# Designing a minibinder against chorismate mutase

A phenylalanine on a beta strand gives this site on a Spirochaetales chorismate mutase its most distinctive side chain. Around it lie small hydrophobic residues and, farther out, several arginines. The binder is a 66-residue helical miniprotein.

Target sequence: MMGEKQLFAIRGAVQCRNEAADITDQVSGLYDEILRLNSLDEEAIVSVVFSVTGDLDEKNPAAALRQSGRAQNLALFAVQEARVKGGLERTIRVLIHCYLPPETEIRHSYRNGAEVLRPDRAP

Starting binder: SDMLYFEDEEDRREYFQEFMRLYQAFMQAYEENGFDAKNQGGSEEDFQATMAVFQRIYQEFMEENS

The two are predicted to dock like this:
């Protein structure tokens, strides 16, 4: 029996090479880590939205995740990040809305070069 | 509760900055491409579900900050 649930937002990011295989590996790893760190089941996920820098055009990250066998029944979407001078290159960011128990301490995930985007209070 | 939970004001502020960036990009993509969800990496159903979530959250933030 599921107890009470509350809506949370989990943030994450990863850098990749502009290669379909690397994009798939890094996006899938980021997704897997977020689920693991937060004890998050896919059934509790409301939405998954990626943003991608323009220099990563070999594979759409939402498509990559789906084709990797993950998130088969989830709302996935990807948008292109606006180009900003001095911004971090080859970066995929993710925002996940989900339901988790009220006392859950959220763990955000920043990987493979994207650790510089980690907020001060991230794990 | 249906309200989005934040541990503190710093967490809320960081989320809102990311949310607004994504929401603006999302709405721009819709205006430019309409329902061509294949170019956006999802299905039309995924797009509508995500839109509904973002619109609800946007309304809640506007009510709190108005």
């Amino acid at each position: 029996m599921m107890g009470e649930k509350q809506l949370f937002a989990i943030r994450g990011a990863v850098q990749c090479r502009n290669e379909a295989a690397d994009i798939t590996d890094q996006v899938s790893g980021l997704y897997d880590e977020i689920l693991r760190l937060n004890s998050l089941d896919e059934e509790a996920i409301v939405s998954v939205v990626f943003s991608v820098t323009g220099d990563l055009d070999e594979k759409n990250p939402a498509a990559a995740l789906r084709q990797s066998g993950r998130a088969q029944n989830l709302a996935l979407f990807a948008v292109q990040e606006a180009r900003v001078k001095g911004g971090l290159e080859r970066t995929i960011r993710v925002l996940i809305h989900c339901y988790l128990p009220p006392e859950t301490e959220i763990r955000h995930s920043y990987r493979n070069g994207a650790e510089v985007l980690r907020p001060d209070r991230a794990p | 509760s249906d309200m989005l939970y934040f541990e503190d004001e710093e967490d809320r502020r960081e989320y809102f900055q990311e949310f607004m960036r994504l929401y603006q990009a999302f709405m721009q993509a819709y205006e430019e491409n309409g329902f061509d969800a294949k170019n956006q990496g999802g299905s039309e159903e995924d797009f509508q579900a995500t839109m509904a979530v973002f619109q609800r959250i946007y309304q809640e933030f506007m009510e709190e900050n108005s």

All structures and binding effects described here come from computation, not experiment. Mutations are always in the binder, and each variant is compared with the parent, the best design so far.

## D11E and A29Q

Problem: What happens when D11E and A29Q lengthen side chains in the binder's first helix?

Solution: The result is a predicted gain. E11 keeps the salt bridge to target R11 and also reaches target R121 and H108. Q29 rests against target V79, where alanine made no steady contact. Extra reach plausibly helps at either position, and both mutations enter the parent.

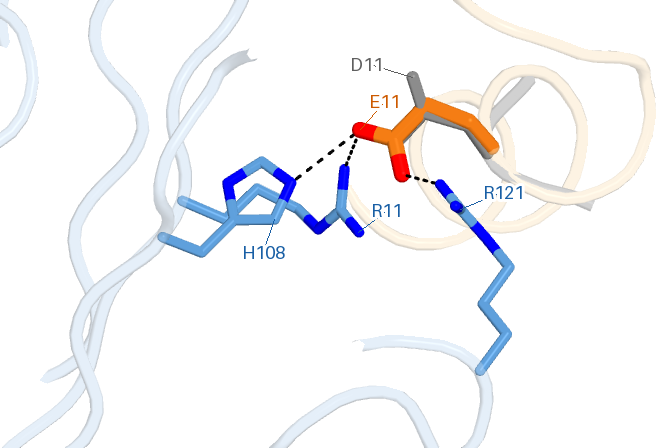
D11E near target R11, H108 and R121, with the old side chain gray, the new one orange and target residues blue. Each close-up shows one of several predicted models, with close polar atoms joined by dashes; the description keeps to bonds found in a majority of the models.

## E18F and F19L

Problem: How does the binder respond to E18F with F19L?

Solution: This variant scores far below the parent. F18 spreads over target R11, R93, V94 and L95 but gives up the salt bridge to R93. L19, like F19, only grazes target L95. Binder D8 and R21 also lose polar contacts, so added packing may be a poor exchange here.

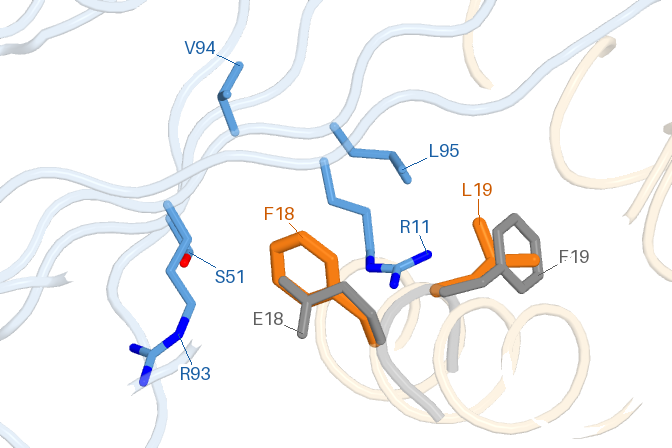
E18F and F19L near target R11, R93, V94 and L95.

## E10Q, E11D and Q29N

Problem: What follows from E10Q, E11D and Q29N together?

Solution: They are expected to reduce affinity. Q10 leaves target R121, D11 retains only the bridge to target R11, and N29 falls short of target V79. Shortening positions 11 and 29 removes their recently added contacts, which supports the idea that length matters.

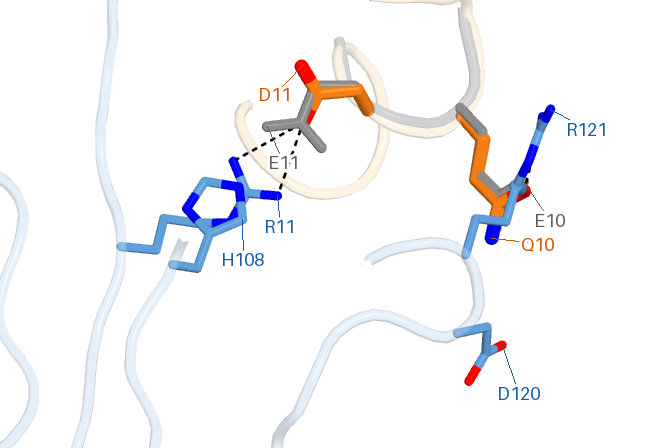
E11D and E10Q near target R11, H108 and R121.

## E10Y and E14R

Problem: Can E10Y and E14R stand in for the glutamates?

Solution: The pair brings a predicted loss. Y10 lies against target P119 and R121. R14 hydrogen-bonds to the backbone of target L117, but it forfeits salt bridges to target R11 and R121 and puts positive charge beside R11. Repulsion is a likely contributor.

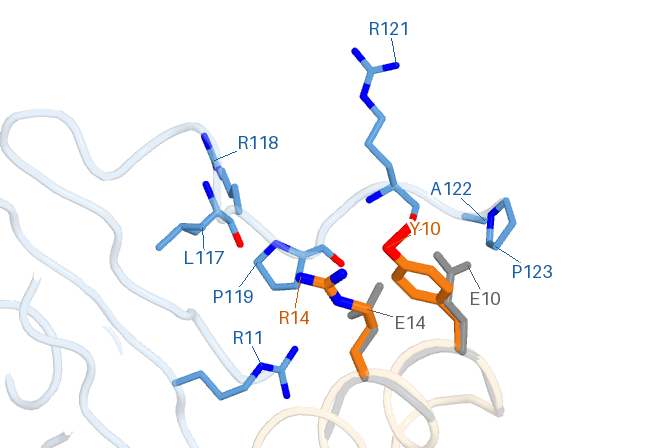
E14R and E10Y near target R11, L117, P119 and R121.

## L22W, A25W and G41W

Problem: What do the tryptophans of L22W, A25W and G41W do?

Solution: They make a far poorer predicted binder, with no reliable placement on the target. In the parent, L22 touches target S51 and L95, A25 meets target V79, and the G41 backbone bonds to target R66. These spots probably cannot accept so much bulk at once.

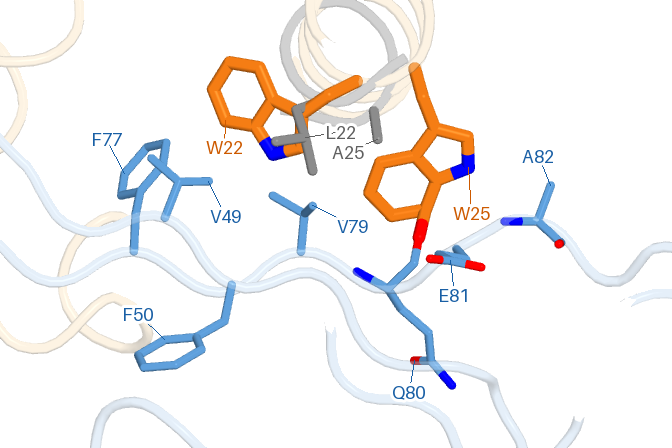
L22W and A25W near target V49, F77, V79 and E81.

## L4F and E18D

Problem: How does L4F fare alongside E18D?

Solution: The predicted loss is large, and the binding position becomes uncertain. L4 normally nestles against target L7, F8, A9 and H97, while E18 pairs with target R93. A ring may fit the first spot badly, or aspartate may be too short for the second.

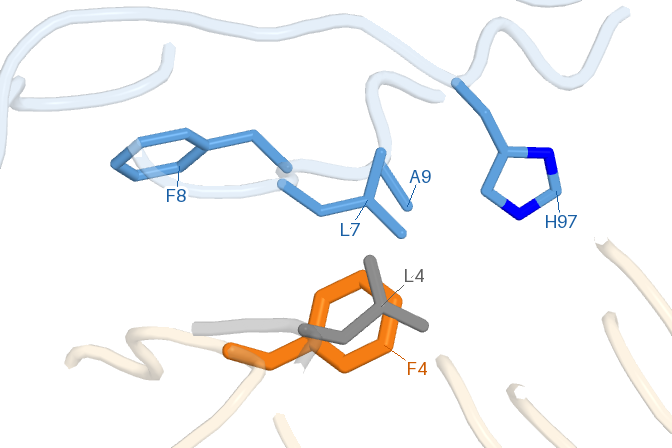
L4F near target L7, F8, A9 and H97.

## N39L and Q40F

Problem: What is the effect of N39L and Q40F in the loop between the binder's helices?

Solution: Predicted binding is essentially unchanged, and the parent stays. L39 keeps the backbone hydrogen bond to target N60. F40 touches target F77, as glutamine did, and adds a backbone bond to target A78, without evident benefit in this pairing.

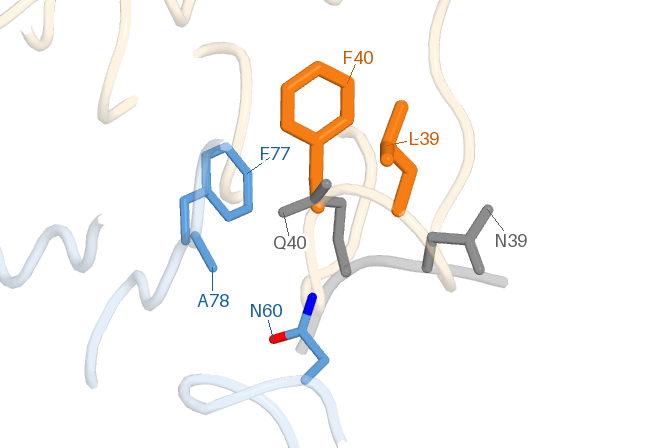
Q40F and N39L near target N60, F77 and A78.

## E11R and F47H

Problem: Where do E11R and F47H lead?

Solution: They are expected to reduce affinity sharply, and no dependable complex emerges. An arginine replacing binder E11 would face target R11 and R121 with like charge. Histidine at 47 offers target F77 a more polar partner than phenylalanine. Either could be responsible.

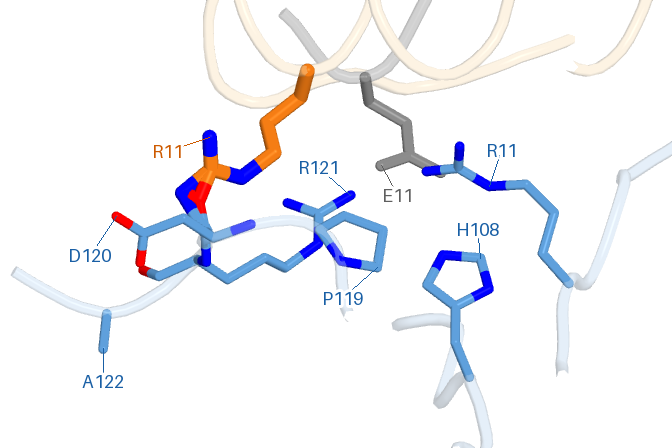
E11R near target R11, H108 and R121.

## D8P and Y15N

Problem: What comes of combining D8P with Y15N?

Solution: The variant scores far below the parent and finds no convincing position. D8 had a salt bridge to target R121, which proline cannot make. Y15 covered target A9, L95 and H97 and hydrogen-bonded to H97, a surface that asparagine is probably too small to span.

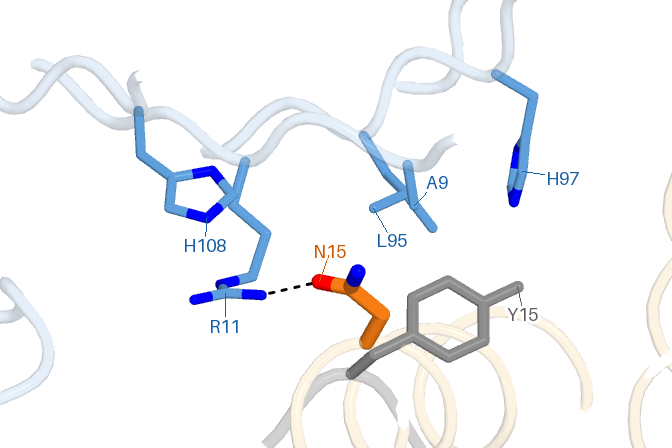
Y15N near target A9, L95 and H97.

## Y5D, E18I and I57Y

Problem: How do Y5D, E18I and I57Y affect the interface?

Solution: A large predicted loss follows, leaving the arrangement unresolved. The parent's Y5 lies on target Q6 and F8 and pairs its backbone with target L7. The variant removes that ring, drops the charge facing target R93 and enlarges the residue against target H97. These effects cannot be separated.

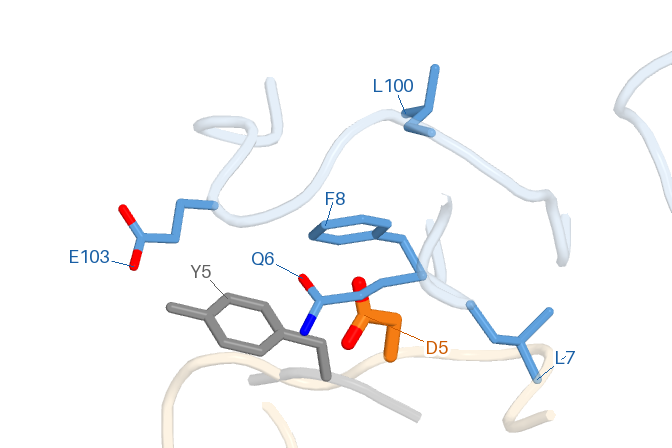
Y5D near target Q6, L7 and F8, overlaid on the parent's pose.

## G42S and T50I

Problem: What changes with G42S in the loop and T50I in the second helix?

Solution: Together they are expected to enhance affinity. G42 and T50 only brushed the target. S42 now hydrogen-bonds to the backbone of target L76 and touches target F77, while I50 settles against target V49, A75, L76 and F77. This greasy patch seems to welcome closer packing, and both mutations are kept.

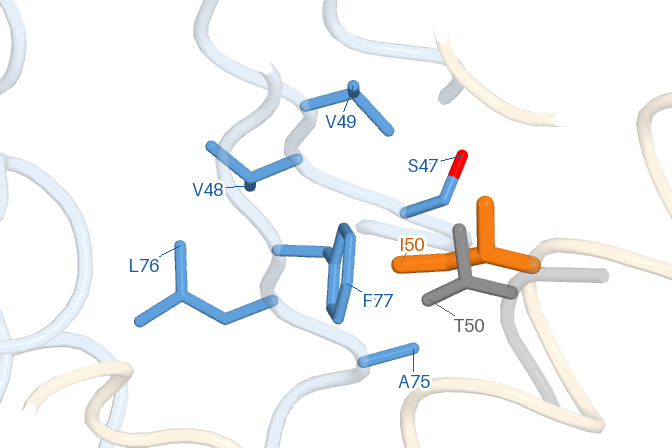
T50I near target V49, A75, L76 and F77.

## F26A, Q40F and Q55D

Problem: What happens when Q40F returns, this time with F26A and Q55D?

Solution: This variant is a better predicted binder and becomes the parent. A26 still touches target F77 but releases target V79. F40 covers both and bonds to the backbone of target A78, whereas Q40 had only skimmed target A63. Position 55 has no steady contact before or after. Since Q40F brought no gain with N39L, shrinking residue 26 may make room for the ring, though the parent also differs.

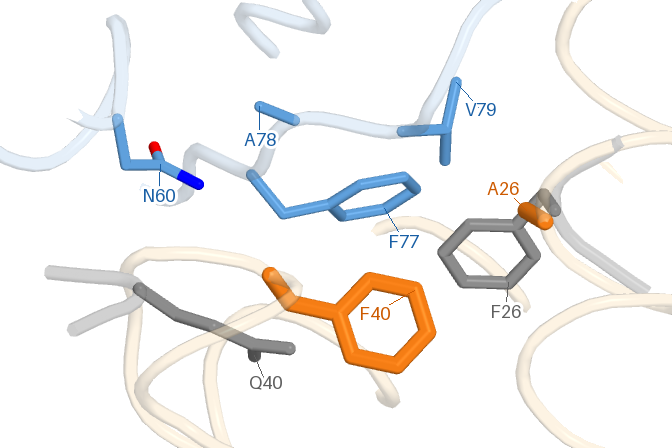
Q40F and F26A near target F77, A78 and V79, with the old binder overlaid on the new pose.

## D46S and I50A

Problem: How does the second helix handle D46S and I50A?

Solution: The variant scores level with the parent and is not adopted. S46 trades the salt bridge with target R66 for hydrogen bonds to R66 and the backbone of target L74 and L76. A50 keeps only target A75 and F77. The new bonds may offset the lost packing, or isoleucine may simply be dispensable.

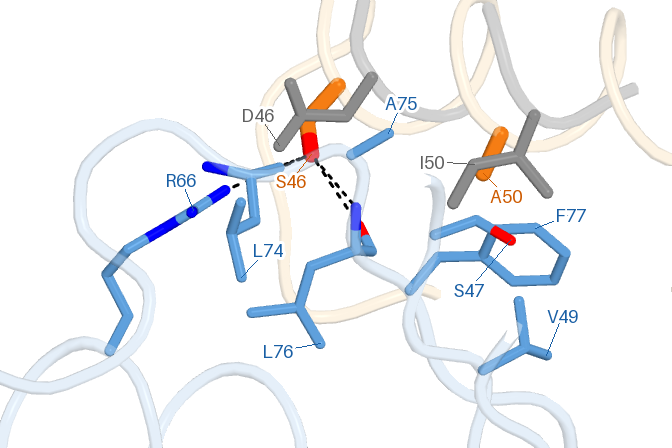
I50A and D46S near target R66, L74, A75, L76 and F77.

## Y15I, F19Q and D46S

Problem: What if D46S accompanies Y15I and F19Q?

Solution: The outcome is a large predicted loss. I15 touches target A9 and R11 but abandons target L95 and H97. Q19 leaves L95 too, bonding to H97 instead, and S46 retains only target A75. Because D46S was tolerated with I50A, suspicion falls mainly on the missing aromatic rings.

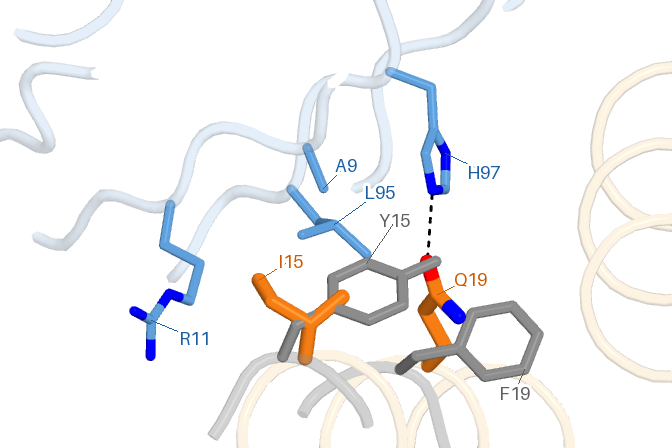
Y15I and F19Q near target A9, R11, L95 and H97.

## R21Q and N39V

Problem: What do R21Q and N39V change?

Solution: Expected affinity stays about the same, so the parent is retained. Q21 loses the bonds to target S51 and E81 but also removes a positive charge near target R93, and these effects may cancel. V39 preserves the bond to target N60, which needs only the backbone.

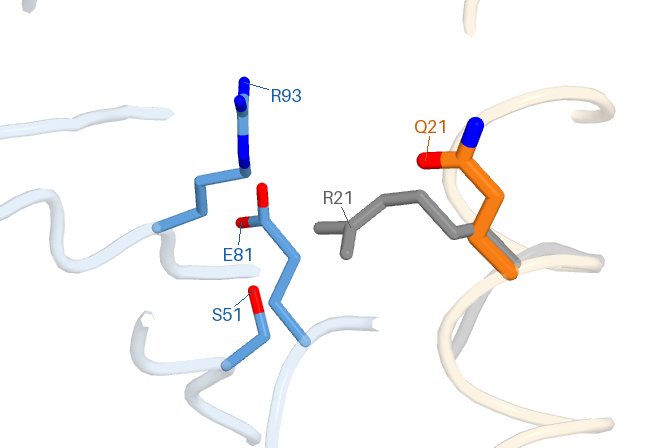
R21Q near target S51, E81 and R93.

## F40Q and D46T

Problem: How does the binder fare with F40Q and D46T?

Solution: It becomes a much poorer predicted binder, and the parent stands. Q40 touches target F77 but loses target V79 and A78, while T46 loses the bridge to target R66. Binder A26 and Q29 also shed contacts. With residue 26 already small, removing F40 may leave a gap, though D46T could contribute.

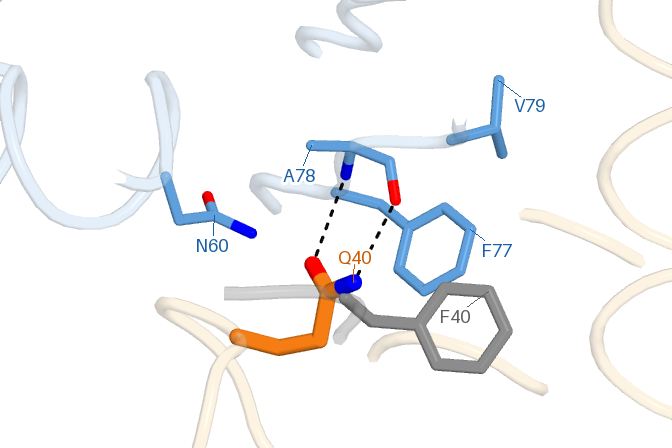
F40Q near target F77, A78 and V79.

## The resulting design

The best design carries D11E, F26A, A29Q, Q40F, G42S, T50I and Q55D. It scores far above the start, and its interface is predicted with confidence.

Final binder: SDMLYFEDEEERREYFQEFMRLYQAAMQQYEENGFDAKNFGSSEEDFQAIMAVFDRIYQEFMEENS

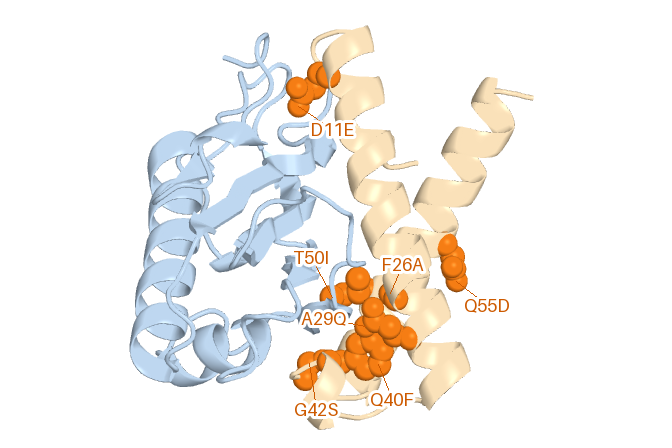
The whole final complex, with the target pale blue, the binder pale orange and side chains that differ from the start as orange spheres.

## What this target wants

The predictions favor hydrophobic cover over target F77, V79 and V49. Binder F40, paired with a small A26, supplies it along with L22, F47 and I50, although alanine at 50 is tolerated alongside S46. Q29 reaches target V79 and Q80, while S42 and the F40 backbone hydrogen-bond to the target's main chain.

Across target L7, F8, A9, L95 and H97, the predictions favor keeping binder L4, Y5, Y15 and F19. Near target R11 they favor glutamates at binder positions 11, 14 and 18. Positions 21 and 39 appear more forgiving.

The changes to avoid are positive charge facing target R11, shortened acids in the first helix, removal of the rings at 15 or 40, and several bulky additions at close contacts. Each accompanies a predicted loss, though always with other mutations, so the role of any single residue remains an inference.